# An antibody Fv against a Marinilabiliales peptidyl-prolyl cis-trans isomerase

Target isomerase sequence: MKKKNKKQGGSSGQNRKTSEDFLEKNLKKPEINVTESGLQYEIIKEGDGALPDPDGYVKVHQRAMLVGGKTLDDTYKNNEPMEFRLKETIEGYQEGLLMMKTGSRYKFYIPPELAWGKRGSGGRIGPNAVVIFDVSLLECW

Starting Fv, numbered sequentially along each chain: VH: QVQLVQSGAEVKKPGSSVKVSCKASGGNFKYYEISWVRQAPGQGLEWMGGIVPLLGEANYAQKFQGRVTITADESTSTAYMELSSLRSEDTAVYYCARGGYMNAENGFNYWGRGTLVTVSS VL: DIQMTQSPSTLSASVGDRVTITCRASEGISKYLAWYQQKPGKAPKLLIYKASTLQSGVPSRFSGSRSGTEFTLTISSLQPDDFATYYCQQLYENPLTFGGGTKVEIK

Structure prediction before any mutation:
């Protein structure tokens, strides 16, 4: 079946190429791992606590960023960790959090197909954007 | 528990504007997309637009671009939808609905009770 | 915009019947489709998201499936509480379009 990129405009197509180039280059770094889904990650600190339940909740510090360094969110700055149900978030972040033992800090490089895809979000996350989460898993239950 | 509490019914004249509020409980307001969906009497559902408060700018269906403004106030955990230049065909129930954490791809699992806006001369 | 063609528009059924409702997308939307139930005077209620994932608290008689751009909601054995209008919605790209709805009526 042929893939159809029907709604791709200039910035959408340019973002897709930029994202593909970034992920290809990023994977060449020795500290970067990749999963079968294409999620790339770096282990900054490995904790020794429990893994999250797929149907459960997590409490995290997170710094969410775009390629190029623009920060979308930073809970570390104000010491305001947040709690959410794993199933509520984007697929790549969900997959990533499930690999983390409590006490870990990972950095995820999430391909657009595991994040906000062609749709993007809120104007700040353009179509076909890679998003980056630097996350500390504080608690799960 | 997440609850979305909407402002009360309104009766408006053609050419005027209406602003409907949607107060969310349950915390983490800025991280969740709030969307607005309307339903004219006896008709189906129509998505108007949405906002993730953390991310600032709303997205709009092209049909409503230029007439609708969607905003969020984090300090009160309240989203707003303002529709201007009202016409009789804008008579509908207006719902707010919440998606997932920075994500609407899982559909809308929380809905307000709806706000009836009647536009009549 | 992605058009969602929902069929049938109205369906008469008896308690215990197997009910099937179909939505077809005008272009590829991957798995990003939700099903909602709506009763008169009430807000919609999410039943299924990502084509086949059952929302928490929804009875297991509800199921969803996908074949290409065609999506199906199935109620394996219709219950009195299931007489309602059902909507699909694509969540692949803006605007997040809904199908026209299927009213399931008691026979």
């Amino acid at each position: 079946m042929k893939k159809k990129n029907k709604k791709q405009g200039g910035s959408s197509g340019q973002n897709r190429k930029t994202s593909e180039d970034f992920l290809e280059k990023n994977l060449k770094k020795p500290e970067i791992n990749v999963t079968e889904s294409g999620l790339q990650y770096e282990i900054i600190k490995e904790g020794d606590g429990a893994l999250p339940d797929p149907d459960g909740y997590v409490k995290v510090h997170q710094r969410a960023m775009l390629v190029g360094g623009k920060t979308l969110d930073d809970t570390y700055k104000n010491n305001e960790p947040m709690e959410f149900r794993l199933k509520e978030t984007i697929e790549g972040y969900q997959e990533g959090l499930l690999m983390m033992k409590t006490g870990s800090r990972y950095k995820f490089y999430i391909p657009p197909e595991l994040a906000w895809g062609k749709r993007g979000s809120g104007g700040r996350i353009g179509p076909n954007a890679v998003v980056i989460f630097d996350v500390s898993l504080l608690e799960c239950w | 528990q997440v609850q979305l509490v909407q402002s009360g019914a309104e009766v408006k004249k053609p050419g005027s504007s209406v602003k409907v509020s949607c107060k969310a409980s349950g915390g983490n307001f800025k991280y969740y997309e709030i969307s607005w969906v309307r339903q004219a009497p006896g008709q189906g559902l129509e998505w108007m637009g949405g906002i993730v408060p953390l991310l600032g700018e709303a997205n709009y269906a092209q049909k409503f671009q230029g007439r609708v403004t969607i905003t969020a106030d984090e300090s009160t955990s309240t989203a707003y939808m303002e529709l201007s230049s009202l016409r009789s065909e804008d008579t509908a129930v207006y719902y707010c609905a919440r998606g997932g954490y920075m994500n609407a791809e899982n559909g809308f699992n929380y809905w307000g009770r709806g706000t009836l806006v009647t536009v009549s001369s | 915009d992605i058009q969602m063609t929902q069929s049938p528009s109205t369906l008469s059924a008896s308690v215990g019947d197997r009910v099937t409702i179909t939505c077809r997308a005008s272009e590829g939307i991957s798995k990003y489709l939700a099903w909602y139930q709506q009763k008169p005077g009430k807000a919609p209620k999410l039943l299924i998201y990502k084509a086949s994932t059952l929302q928490s608290g929804v009875p297991s008689r509800f199921s969803g499936s996908r074949s290409g751009t065609e999506f199906t909601l199935t109620i394996s054995s219709l219950q009195p509480d299931d007489f309602a209008t059902y909507y699909c919605q694509q969540l692949y790209e803006n605007p997040l379009t809904f199908g026209g709805g299927t009213k399931v009526e008691i026979k």

Every structure and binding effect described here is predicted by computation, not measured.

## The heavy CDR-H3 and CDR-H2 loops

Heavy Y101 hydrogen-bonds to target Q62, pairs backbones with E88, and packs against M82, F84, E88, T89 and Y93. What does heavy Y101→E do?

The mutant is inferior to the starting design by the score. Glutamate keeps the backbone bond but packs only against target F84 and T89. A charge probably suits this largely nonpolar patch poorly.

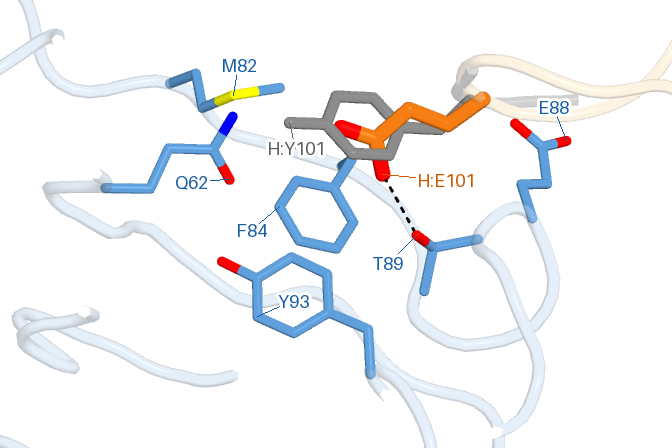
Heavy Y101→E near target M82, F84 and E88, with the old side chain gray, the new one orange and target residues blue. Dashes in these pictures mark polar contacts in a single prediction; a bond that most other predictions lack is treated as absent in the text.

Heavy L55 rests against target S121, R124 and I125. How does heavy L55→V fare?

It comes out behind in the prediction. Valine no longer reaches target S121, which suggests that it is too short.

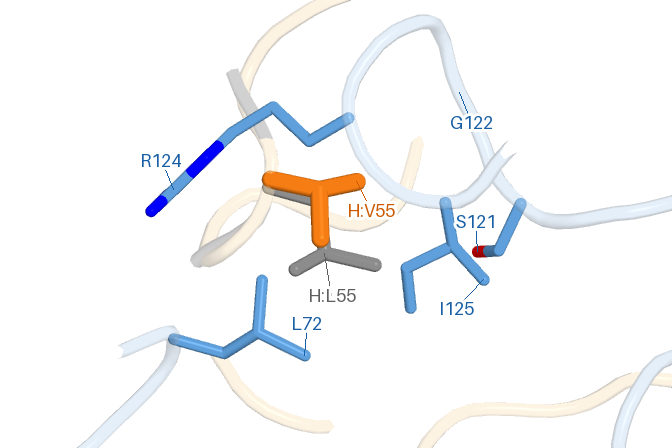
Heavy L55→V beside target S121, R124 and I125.

Heavy M102 lies against target W116 and bonds to it through its own backbone, while heavy E105 only grazes target A115 and W116. What follows from heavy M102→E + heavy E105→M?

This mutant is far inferior by the score. No reliable pose emerges, so contacts cannot explain the loss or assign it to either mutation.

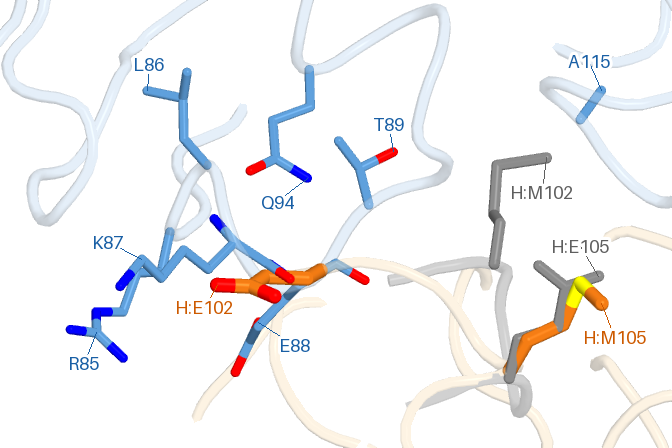
Heavy M102→E + heavy E105→M, laid onto the earlier pose near target K87, E88, T89 and A115.

What if heavy Y101→L replaces the ring that spans target Q62, M82, F84 and Y93?

The mutant comes out ahead in the prediction and becomes the current lead. Leucine gives up target Q62 and Y93 but retains M82, F84, E88, T89 and the backbone bond. Nonpolar packing seems to matter more here than the tyrosine's hydroxyl.

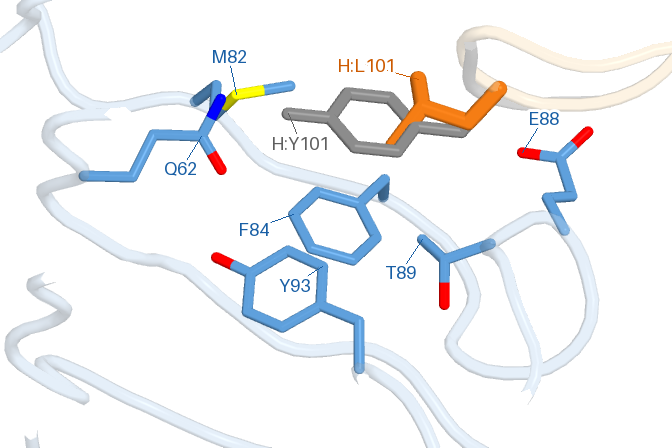
Heavy Y101→L among target M82, F84, E88 and T89.

In the current lead, heavy L55 touches target L72, S121, R124 and I125. What comes of heavy L55→Q?

By the score, it is inferior. Glutamine meets target G122 and R124 but leaves the nonpolar L72 and I125, which probably prefer a hydrocarbon neighbor.

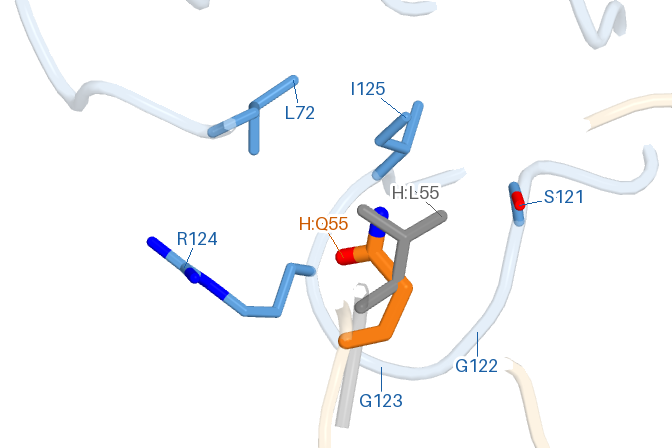
Heavy L55→Q near target L72, G122, R124 and I125.

## Around target D73, R119 and E88

Heavy Y31 hydrogen-bonds to target D73 and packs against D73 and M82. Light Y32 skims target E91 and E113. Where does heavy Y31→D + light Y32→W land?

It lands far behind in the prediction. The tryptophan settles against target E91, while the aspartate puts a negative charge beside target D73. Repulsion is a plausible cause, though neither mutation is tested alone.

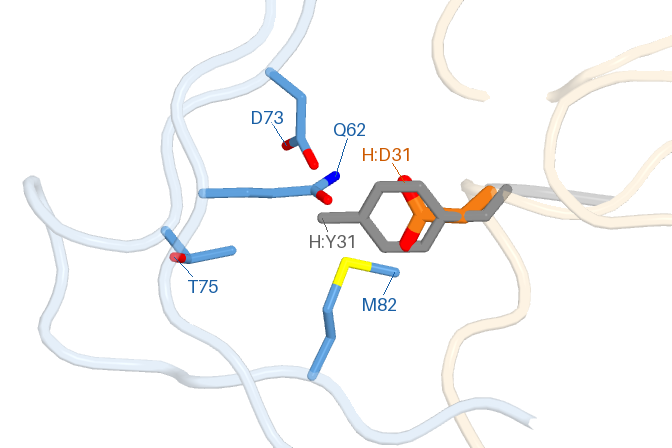
Heavy Y31→D beside target D73 and M82.

Heavy E33 forms a salt bridge with target R119, which light N94 also packs against and hydrogen-bonds to. What happens with heavy E33→K + light N94→D?

The pair is inferior by the score. Neither new residue holds a steady contact, and light L96 also leaves target R119. New bonds to that arginine from heavy N103 and E105 apparently do not compensate.

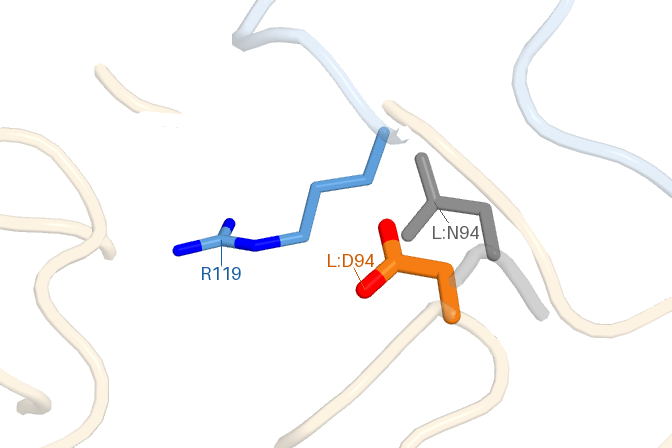
Light N94→D beside target R119.

Heavy Y31 sits against target D73 and M82, and heavy N103 against target I90. How does heavy Y31→R + heavy N103→S compare?

This mutant is superior by the score, so both mutations enter the current lead. Arginine preserves the packing and forms a salt bridge with target D73, while serine only brushes target I90 and W116. Heavy E57 also pairs with target K7. Charge matching may help, but the mutations' shares are not separated.

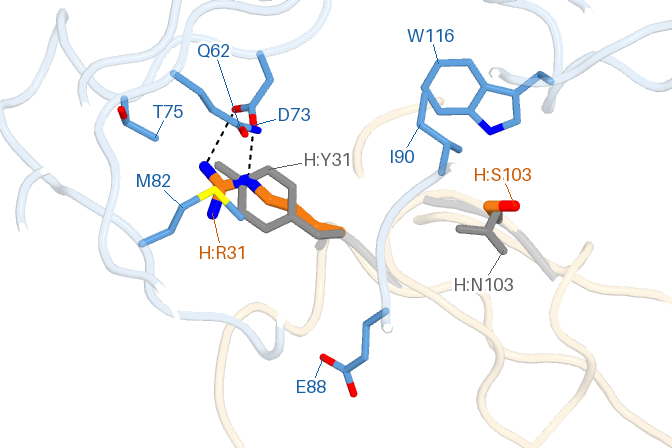
Heavy Y31→R + heavy N103→S near target D73, M82, I90 and W116.

Heavy L54 packs against target D73, and its backbone bonds to target R124. Light N94 hydrogen-bonds to target R119. What is the effect of heavy L54→E + light N94→S?

The prediction puts it behind. Glutamate keeps the leucine's contacts but brings like charge to target D73, and serine loses the bond to target R119. Either could be costly, and the bridge to target K7 disappears too.

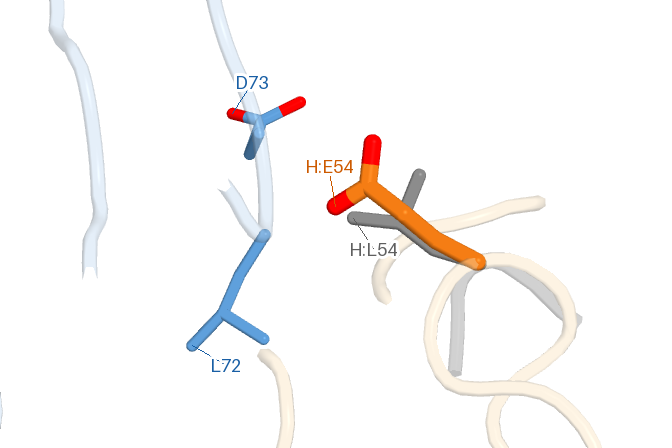
Heavy L54→E beside target L72 and D73.

Heavy R31 combines a salt bridge to target D73 with packing against D73 and M82. What does heavy R31→L do by itself?

It comes out far behind in the prediction. Leucine touches only target M82, and the K7 bridge is lost. Heavy K30 takes over pairing with target D73, yet is apparently no substitute for the arginine.

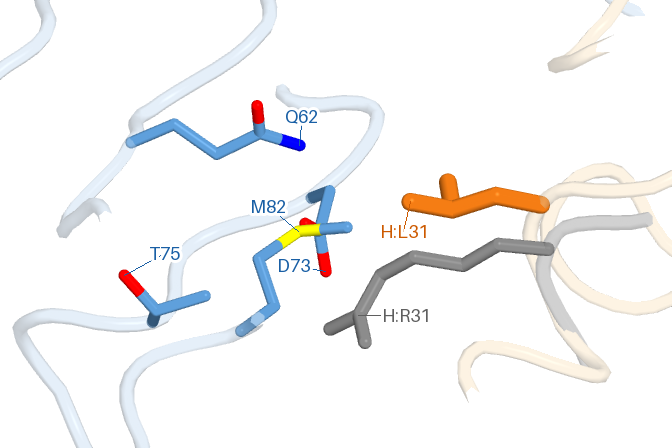
Heavy R31→L near target D73 and M82.

Heavy R98 forms a salt bridge with target E88, and heavy L101 covers target M82, F84, E88 and T89. How does heavy R98→N + heavy L101→R turn out?

The score rates it inferior, and the pose shifts. Asparagine finds no stable partner. The new arginine bonds to the backbone of target K87 and T89 but abandons M82 and F84. Both the lost bridge and the lost nonpolar packing may contribute.

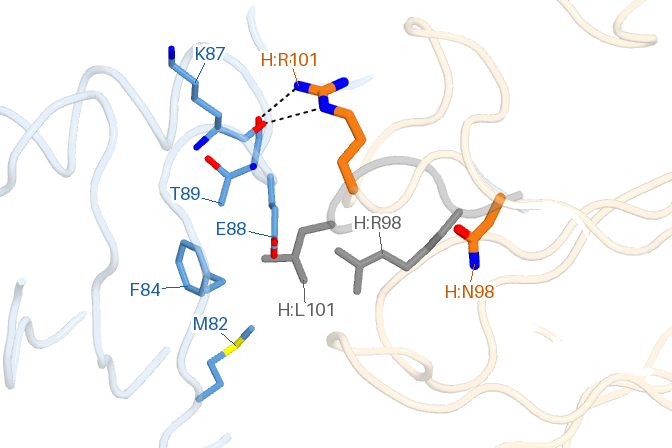
Heavy R98→N + heavy L101→R near target M82, F84, K87, E88 and T89.

Heavy R31 pairs with target D73, while heavy L55 contacts target L72, S121 and I125. What about heavy R31→K + heavy L55→T?

The result is far inferior by the score. Lysine keeps the bridge and packing. Threonine loses target L72 but adds hydrogen bonds to S121, G123 and R124. These contacts do not explain so large a drop, and they caution against equating more bonds with stronger predicted binding.

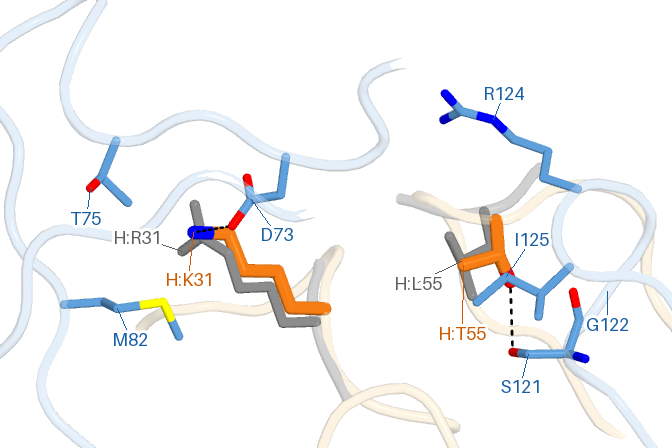
Heavy R31→K + heavy L55→T near target D73, M82, S121 and I125.

## Around target K118 and W116

Heavy Y110 scarcely reaches target E88, whereas light Y92 packs against and hydrogen-bonds to target K118. What does heavy Y110→R + light Y92→D bring?

It comes out about level in the prediction, and the current lead stays. Arginine makes no lasting contact, while aspartate forms a salt bridge with target K118. That bridge may simply offset the tyrosine's lost contacts.

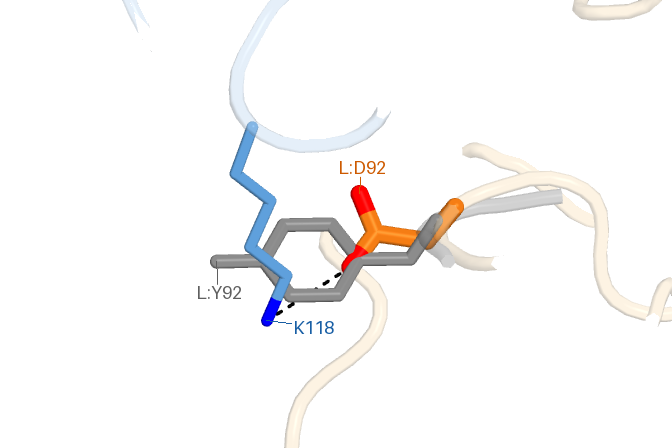
Light Y92→D beside target K118.

Heavy E33 pairs with target R119. Heavy M102 packs against target W116 and F133, with a backbone bond to W116. How does heavy E33→Y + heavy M102→S perform?

The score is essentially unchanged, and neither mutation is kept. Tyrosine has no steady partner, but heavy E105 picks up target R119. Serine loses target F133, keeps W116 and adds a backbone bond to S121. These replacements may cover the losses.

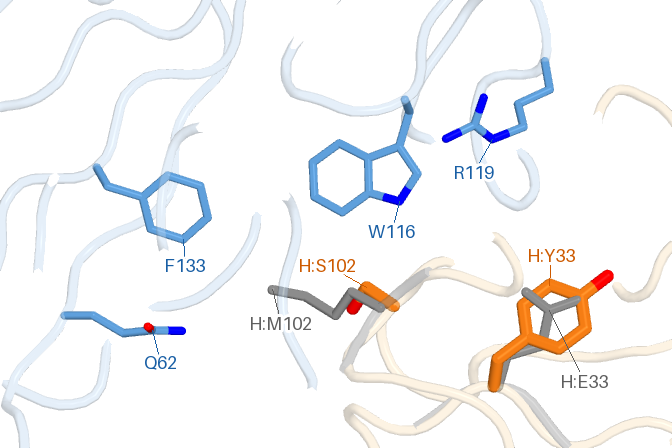
Heavy E33→Y + heavy M102→S near target W116, R119 and F133.

With heavy R31 bridging to target D73 and light Y92 bonded to target K118, what results from heavy R31→L + light Y92→W?

This mutant falls far behind in the prediction. Leucine packs against target D73 and M82 without a salt bridge, and heavy K30 again steps in. Tryptophan only grazes target K118 and R119. The leucine's large cost on its own could account for the outcome.

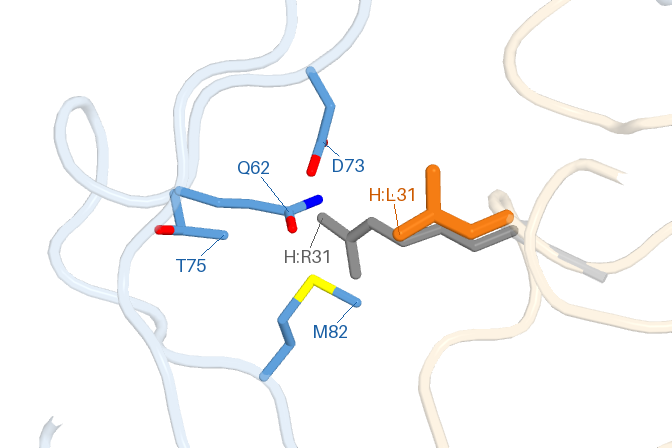
Heavy R31→L near target D73 and M82.

Heavy L55 lies against target L72, S121 and I125, and heavy E105 has only glancing contact with target I90, E91 and A115. Where does heavy L55→F + heavy E105→H stand?

It is superior by the score and becomes the current lead. Phenylalanine retains the leucine's partners and adds target W116 and R124. Histidine also packs against W116, and heavy N59 bonds to the backbone of target G122. Fuller packing is a likely reason, though neither ring can take sole credit.

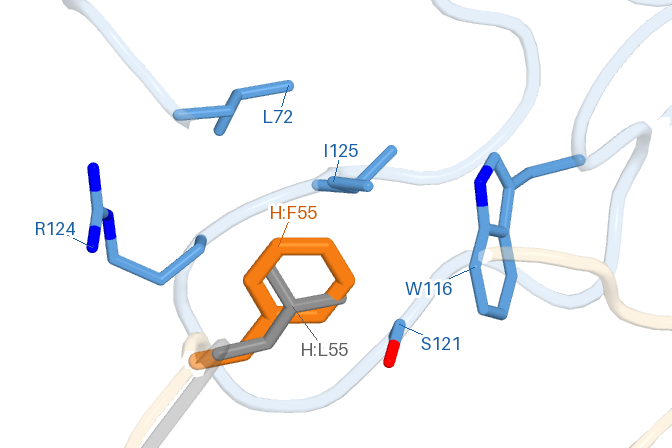
Heavy L55→F among target L72, W116, S121, R124 and I125.

## The whole interface

The best design carries heavy Y31→R + L55→F + Y101→L + N103→S + E105→H. It comes out far ahead of the start in the prediction, with a confidently modelled interface.

Its sequence: VH: QVQLVQSGAEVKKPGSSVKVSCKASGGNFKRYEISWVRQAPGQGLEWMGGIVPLFGEANYAQKFQGRVTITADESTSTAYMELSSLRSEDTAVYYCARGGLMSAHNGFNYWGRGTLVTVSS VL: DIQMTQSPSTLSASVGDRVTITCRASEGISKYLAWYQQKPGKAPKLLIYKASTLQSGVPSRFSGSRSGTEFTLTISSLQPDDFATYYCQQLYENPLTFGGGTKVEIK

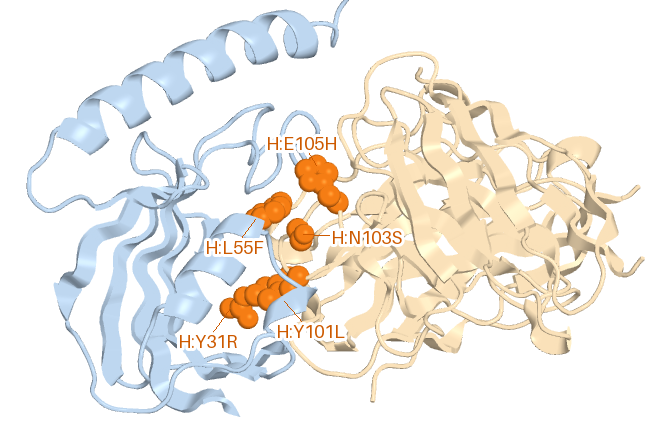
The final complex, with the target pale blue, the binder pale orange and side chains that differ from the start as orange spheres.

The predictions favor nonpolar packing flanked by matched charges. Over target M82 and F84, heavy 101 does best as leucine, with its backbone bonded to target E88. Heavy 55 appears to want a large hydrophobic side chain spanning target L72, W116 and I125. At heavy 31 they favor arginine facing target D73, and lysine cannot be assumed equivalent.

The best design also keeps salt bridges from heavy R98 to target E88, heavy E33 to target R119, and light K31 and K50 to target E91, although none is tested alone. Heavy 33 and 102 and light 92 tolerate some change in the pairs tried.

The predictions argue against leucine at heavy 31, charge at heavy 101, smaller or polar residues at heavy 55 and, on the evidence of paired mutations only, acidic side chains beside target D73.